# Reshaping a minibinder against a carboxymuconolactone decarboxylase family protein

The target was a carboxymuconolactone decarboxylase family protein from Enterobacterales, possibly just one domain of it. Its binding site was mostly helical, with broad nonpolar patches, scattered polar side chains and a few loop residues.

Target sequence: PALANALSALSIEVAKTSIDPALKHLIDIRVSQLNGCTFCLDMHSKESKIAGERELRLYHLAAWRESPLFSAREKAALAFTEALTQIGV

Starting design, an 82-residue minibinder with three helices: QSDKIKKIAYDQIQSDLIHALIYAAENGDDDNAEKLFDLAASLFMERTGLSDSEKKKEIKKFIKDKYNKYKKKISDDDDDDN

Predicted structure:
């Protein structure tokens, strides 16, 4: 019940989003890496490549903090992503 | 079997939540962000099996603090208005 209500509310809010698609894909991939969801990772990685993402950026994503391939804004989003994905870890 | 499906569902929920919070931060929609903090804390509590209302408040504050840090960081690095 609580989970179902939360999913409905989230779906509504996500339908309103228009964040940069390249950033969206990076976030999706990083979340799936951290959660160890290979089904999710496979899907998001393929979507990202279809959208034109550079393979080298995907290879660097697990080590994004030191990579020169991500902008400061992208790194801020990735830091936020990791914080929310790993609450209580 | 069902644990794998839950893992996939949770993964998507986390991603969607983060997208919505980033969007709210980019558009200064703090009212919507506050609703999302509560939602995110509820999802964490559900995933971990915790029911302590004080723990939920603690998690919500953690999320809000990270959101505000993100907002400040994109504002400091923002070059669109100079």
């Amino acid at each position: 019940p609580a989970l179902a209500n939360a999913l409905s509310a989230l779906s509504i809010e996500v339908a309103k989003t228009s964040i940069d698609p390249a950033l969206k894909h990076l976030i999706d991939i990083r979340v799936s890496q951290l959660n160890g969801c290979t089904f999710c990772l496979d899907m998001h990685s393929k979507e990202s490549k279809i959208a034109g993402e550079r393979e080298l950026r995907l290879y660097h994503l697990a080590a994004w903090r030191e990579s020169p391939l991500f902008s400061a804004r992208e790194k801020a989003a990735l830091a936020f992503t990791e914080a929310l994905t790993q609450i209580g870890v | 079997q069902s644990d794998k499906i839950k893992k996939i569902a949770y993964d998507q929920i986390q991603s969607d939540l983060i997208h919505a919070l980033i969007y709210a931060a980019e558009n200064g929609d703090d009212d919507n962000a506050e609703k999302l903090f509560d939602l995110a804390a509820s999802l964490f509590m559900e995933r971990t099996g915790l029911s302590d209302s004080e723990k939920k408040k603690e998690i919500k504050k953690f999320i809000k603090d990270k959101y505000n840090k993100y907002k400040k960081k994109i504002s400091d690095d923002d070059d669109d208005d100079n």

All structures and outcomes here were computed rather than measured, so every effect on binding is a prediction. Each candidate applied a few swaps to the binder's running best and was compared with it.

## I18R/F44Y

Binder I18, in helix 1, lay against target I27, F80, T81 and L84, while F44, in helix 2, touched target I87. The pair was predicted to be severely damaging and was dropped. Arginine formed hydrogen bonds to target T85 and the L84 backbone but lost F80, whereas tyrosine kept I87. Putting a charge in a largely nonpolar patch was the likelier problem.

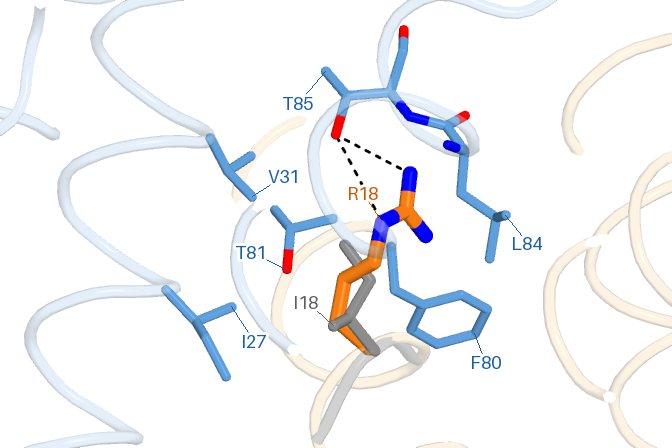
I18R beside target I27, F80, T81, L84 and T85, with the old side chain gray, the new one orange and target residues blue. Only one of the repeated predictions is pictured each time, with dashes for its possible hydrogen bonds; a bond that most other predictions lack is treated as absent in the text.

## L17M/F44E/I59F

In helix 1, L17 touched target L10; F44 and helix 3's I59 both met target I87. These swaps were predicted to be tolerated, without gain, so the start remained the running best. Every contact survived, even with glutamate at 44, suggesting that the I87 loop was undemanding about its neighbors.

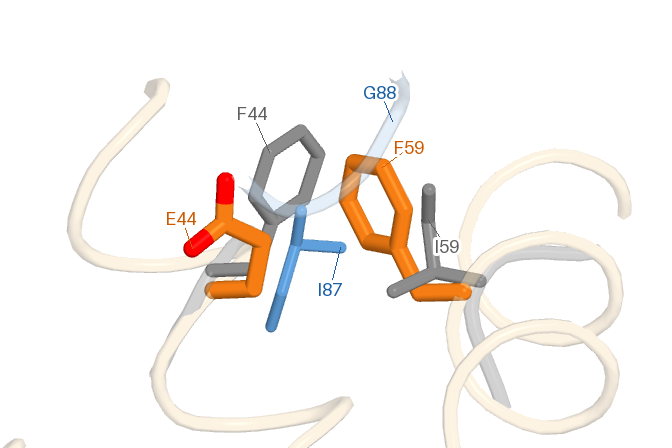
F44E and I59F around target I87 and G88.

## D11N/D16K

Helix 1's D11 hydrogen-bonded to target S32 and N35 and touched C40, while D16 rested on target L10 and V14. The candidate was superior by the score and became the running best.

Asparagine kept both hydrogen bonds and added target C37, and lysine kept the aspartate's partners. Elsewhere, binder Q12 gained a hydrogen bond to target H44, and binder N32 lost one to target E13. Removing negative charge may have helped: an amide is easier to bury than a carboxylate, and lysine's long stem suits nonpolar neighbors. Neither swap was tested alone.

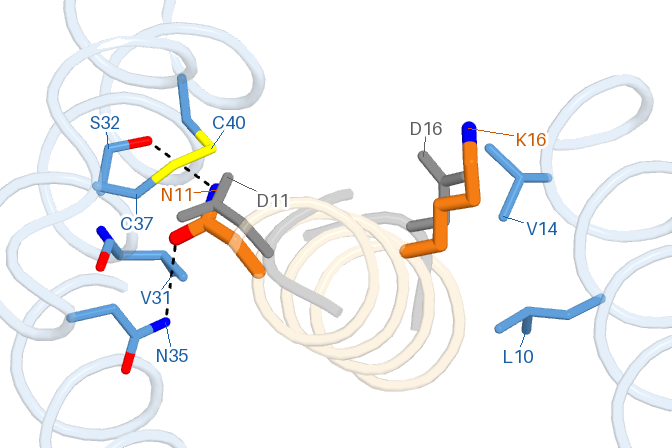
D11N and D16K with target L10, V14, S32, N35, C37 and C40.

## A20V/F44Q/F62L

Helix 1's A20 had no steady contact, while F44 and helix 3's F62 touched target I87. The score hardly moved, and the swaps were set aside. Valine reached target V14, glutamine hydrogen-bonded to the I87 backbone, and leucine still met I87. These additions apparently counted for little overall.

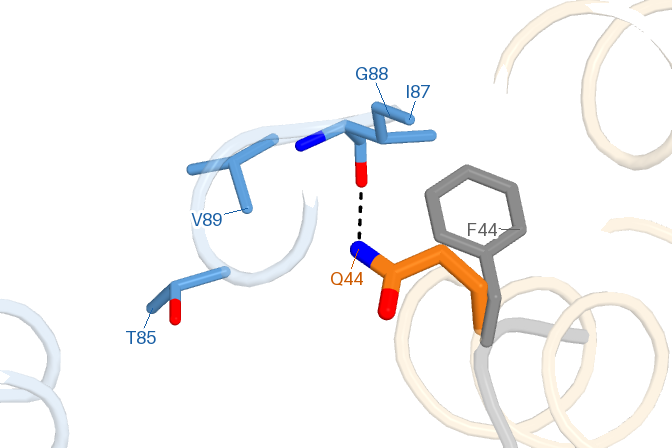
F44Q near target T85, I87, G88 and V89.

## L17I/K66F

Binder L17 leaned on target L10, and K66, in helix 3, on target F80 and A83. The combination was predicted to be neutral and was not kept. Isoleucine only grazed L10, while phenylalanine took over lysine's contacts. Perhaps the lysine stem already supplied enough nonpolar surface.

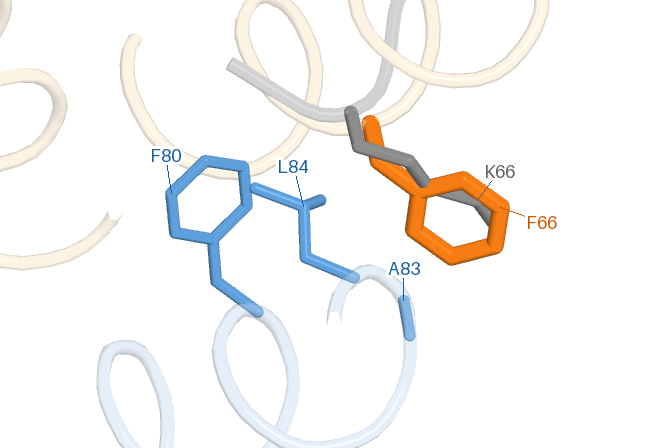
K66F beside target F80, A83 and L84.

## I22Y/Y23S

Further along helix 1, I22 sat against target I27 and F80, and Y23 covered target T17, S18 and I19. These swaps were predicted to destabilize the complex and were discarded.

The new tyrosine met target I19, L23 and A77 instead, serine retained only T17, and binder I18 lost F80. A new salt bridge from binder E26 to target R73 did not compensate. Disturbed packing around F80 and reduced loop coverage were both plausible causes.

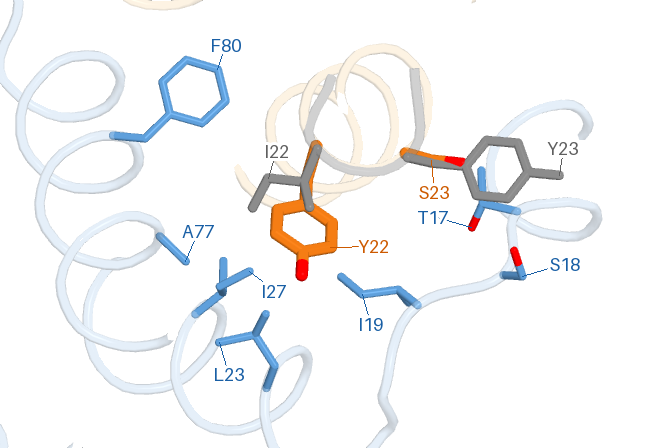
I22Y and Y23S with target T17, S18, I19, L23, I27, A77 and F80.

## Q12M/A20L/Y67F

Binder Q12 hydrogen-bonded to target H44, A20 lacked a steady partner, and helix 3's Y67 touched target F80. Together the swaps were predicted to stabilize the complex, and this became the running best.

Methionine traded the hydrogen bond for packing against target L7 and M43. Leucine reached target E13 and V14, phenylalanine kept F80, and binder A9 and Y10 picked up target L3. Broader nonpolar coverage by helix 1 probably helped, though no single swap could be credited.

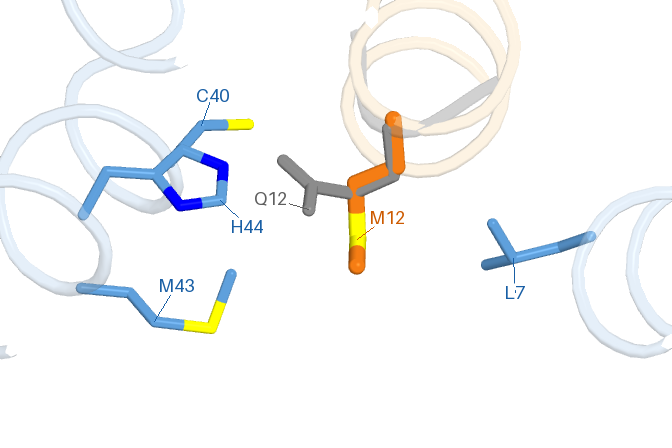
Q12M among target L7, C40, M43 and H44.

## L43V/Y70L/I74L

Helix 2's L43 had no steady contact at this stage. In helix 3, Y70 lay on target A76, A77 and F80, and I74 on target R73. The candidate was level by the score and went no further. Valine stayed out of contact, L70 lost A77, and L74 added a backbone hydrogen bond to R73. Position 70 apparently did not require a ring.

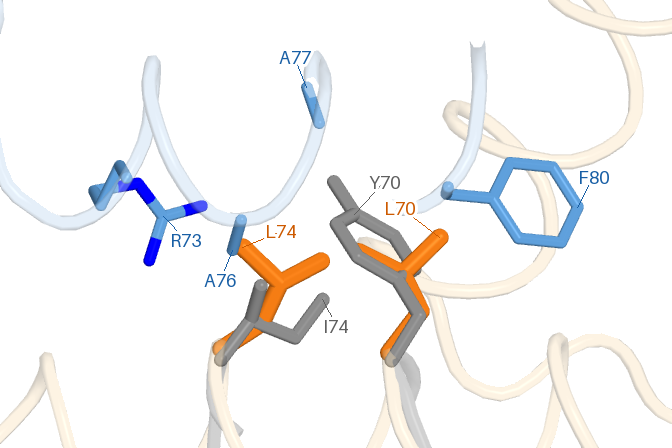
Y70L and I74L facing target R73, A76, A77 and F80.

## H19I/N32R

Helix 1's H19 touched target V14, K24 and I27, hydrogen-bonding to D28 and the K24 backbone. Helix 2's N32 had no steady partner. The pair was predicted to be tolerated but did not replace the running best. Isoleucine kept the packing without the hydrogen bonds, and arginine formed a salt bridge with target E13. Binder S15 now hydrogen-bonded to D28, possibly covering for histidine.

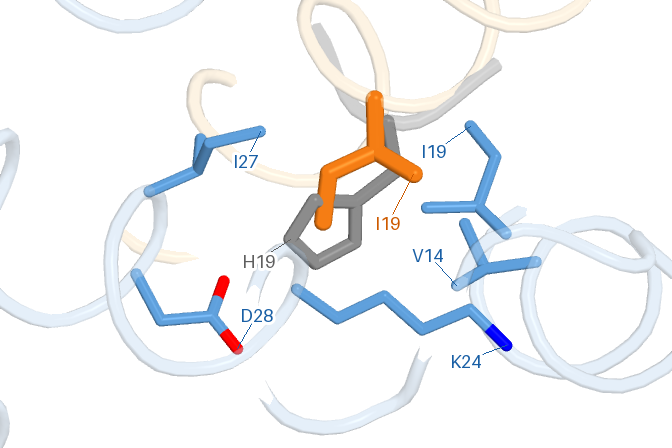
H19I with target V14, I19, K24, I27 and D28.

## Y10L/H19I

Here the swap at H19, partner of target K24 and D28, accompanied one at helix 1's Y10, which touched target L3. Predicted stability was essentially unchanged, and neither was retained. Leucine kept L3, and binder S15 again picked up D28, reinforcing the idea that histidine's hydrogen bonds were replaceable.

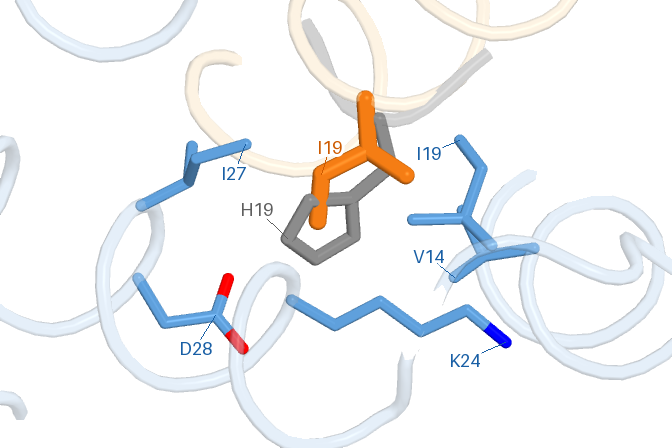
H19I against target V14, K24, I27 and D28.

## I13V/Q14L

In helix 1, I13 contacted target L3, L7 and L10. Q14 touched target V31 and T85 and hydrogen-bonded to N35 and the L84 backbone. The candidate was neither superior nor inferior by the score, so the running best stood. Valine lost L10, which binder L20 picked up, and L14 kept only T85. The contacts did not explain why losing glutamine's bonds cost so little.

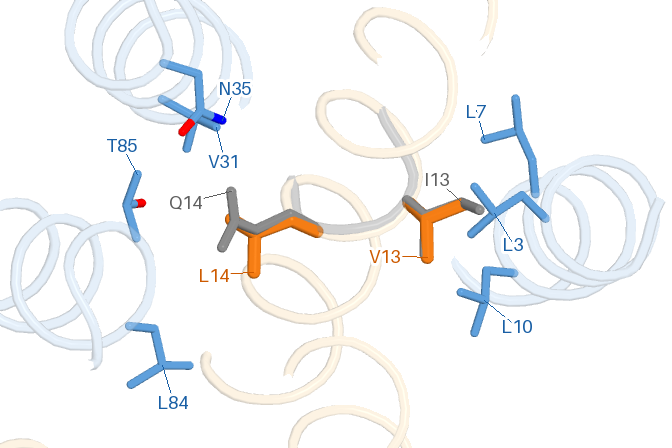
I13V and Q14L with target L3, L7, L10, V31, N35, L84 and T85.

## I18D/L20Y/L21I

Binder I18 occupied the target's I27/F80/T81/L84 patch, L20 touched target E13 and V14, and neighboring L21 met target F80. The swaps were predicted to destabilize the complex greatly and were dropped.

Aspartate held only L84 and a hydrogen bond to target T85. Tyrosine left V14, reached target T17 and hydrogen-bonded to E13, while I21 touched F80 and L84. As with arginine, charge and lost packing at 18 were the leading suspects, though the other swaps may have contributed.

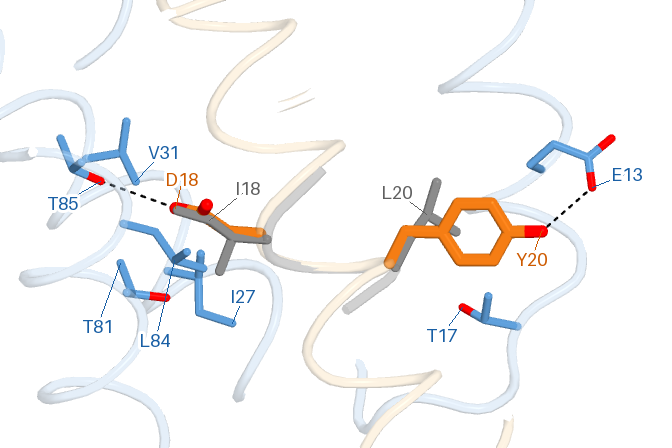
I18D and L20Y with target E13, T17, I27, T81, L84 and T85.

## E26D/F67W

Helix 1's E26 only brushed target R73, and F67 rested on target F80. Both swaps together were predicted to be tolerated, with no benefit, and were left behind. Aspartate made a salt bridge to R73, perhaps too exposed to matter, and tryptophan's larger ring found no partner beyond F80.

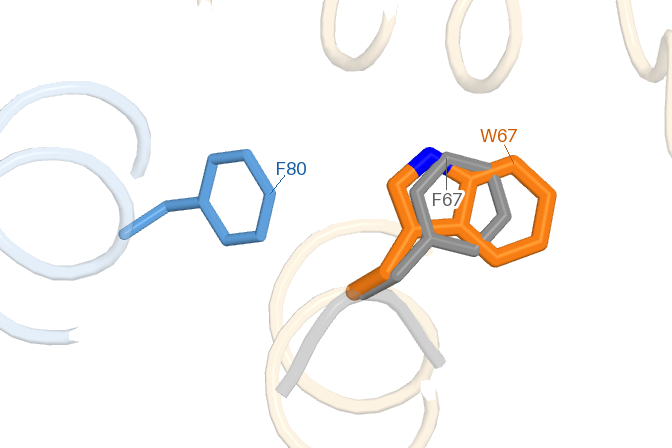
F67W next to target F80.

## K7H/Q14N

Early in helix 1, K7 touched target C37 and hydrogen-bonded to the G36 backbone, while Q14 bridged target N35 and L84. The score was about the same, leaving the running best in place. Histidine bonded to the N35 backbone instead, and the shorter asparagine kept N35 but lost L84. This polar network seemed adaptable.

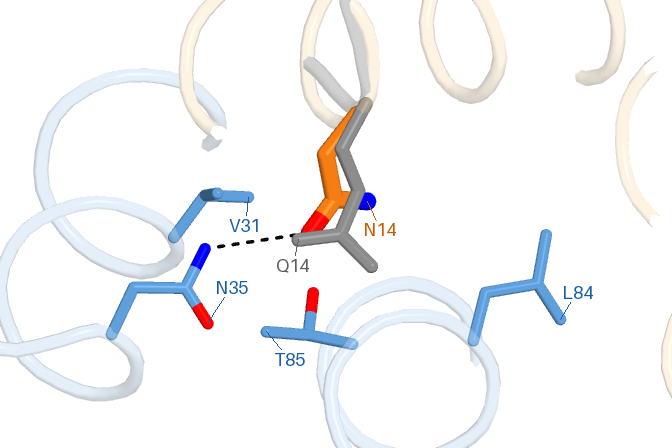
Q14N among target V31, N35, L84 and T85.

## K6T/K73L

Helix 1's K6 skimmed target L3, and helix 3's K73 touched target A76. The predicted effect was neutral, and the swaps were not adopted. Threonine and leucine reproduced those modest contacts, suggesting that neither charge mattered much.

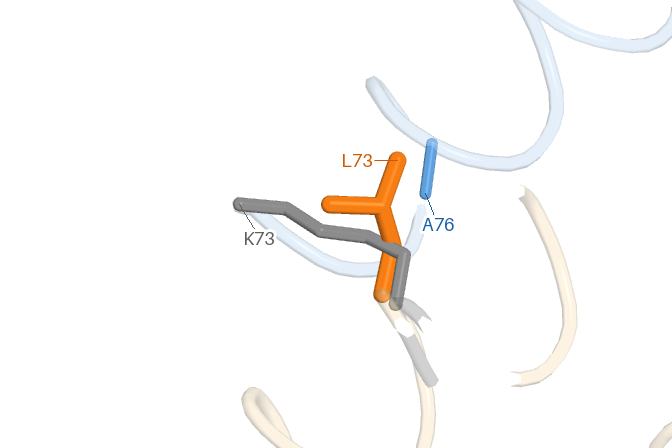
K73L beside target A76.

## I8V/Y70F

Helix 1's I8 nestled against target C37, F39 and C40, and Y70 against target A76, A77 and F80. This pair tied with the running best by the score and was not kept. All those contacts persisted, so isoleucine's extra carbon and tyrosine's hydroxyl appeared dispensable.

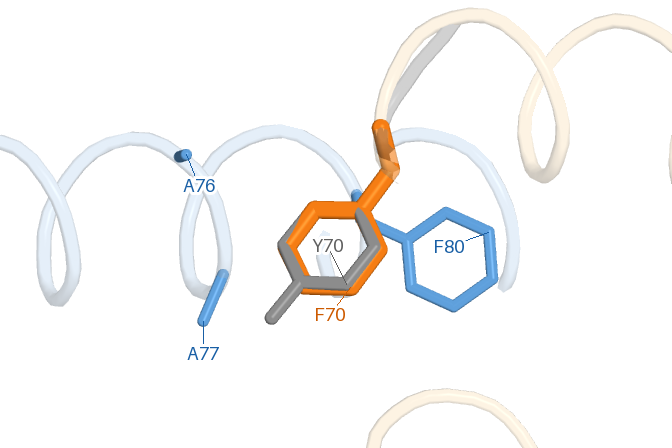
Y70F against target A76, A77 and F80.

## K16F/I18E/D77N

Binder K16 lay along target L7, L10, S11 and V14, I18 sat in the patch around target F80, and helix 3's D77 grazed target R73. The combination was predicted to be damaging and was discarded.

Phenylalanine and asparagine kept their predecessors' contacts. Glutamate hydrogen-bonded to target T85 but lost I27 and F80, and binder Q14 lost its bond to target N35. Once more, a charged residue at 18 was the probable cause.

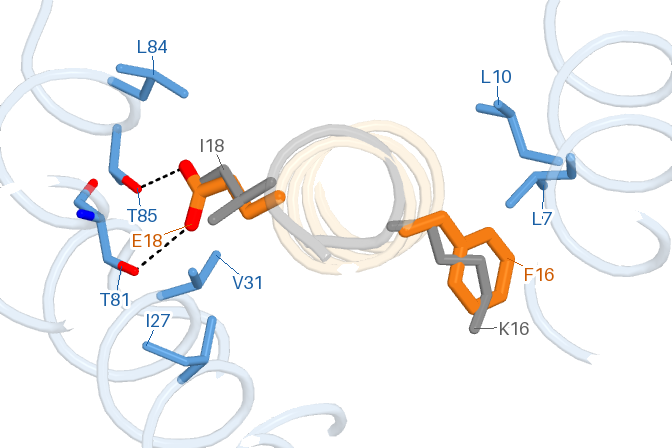
I18E and K16F with target L7, L10, I27, F80's neighbors T81 and L84, and T85.

## The overall best

The best design carried D11N/Q12M/D16K/A20L/Y67F. It was far superior to the start by the score, and its interface was predicted with confidence.

Final sequence: QSDKIKKIAYNMIQSKLIHLLIYAAENGDDDNAEKLFDLAASLFMERTGLSDSEKKKEIKKFIKDKFNKYKKKISDDDDDDN

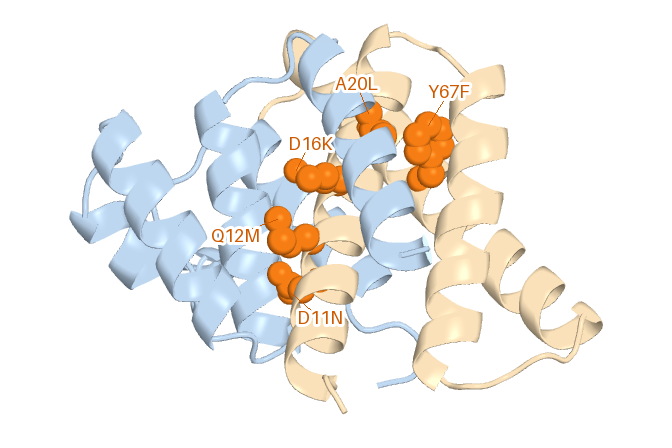
The whole final complex, with the target pale blue, the binder pale orange and side chains that differ from the start as orange spheres.

## What this target wants

The predictions favored an interface carried by binder helix 1, with a nonpolar side chain such as isoleucine at 18 against target I27, F80, T81 and L84. Every candidate with a charge there fared worse, despite a new hydrogen bond to T85, although each included other swaps. I22 and Y23 were also best left together, covering target I27, F80 and the T17–I19 loop.

The favored combinations placed a neutral amide at 11 beside target S32 and N35, lysine at 16 over target L10 and V14, and sizable nonpolar residues at 12 and 20, reaching target L7 and M43 and target V14, respectively.

Helices 2 and 3 covered target F80 and I87 more permissively, accepting varied side chains at 44, 66, 67 and 70. Extra peripheral salt bridges brought no evident gain, and the predictions argued against trading central nonpolar packing for polar contacts.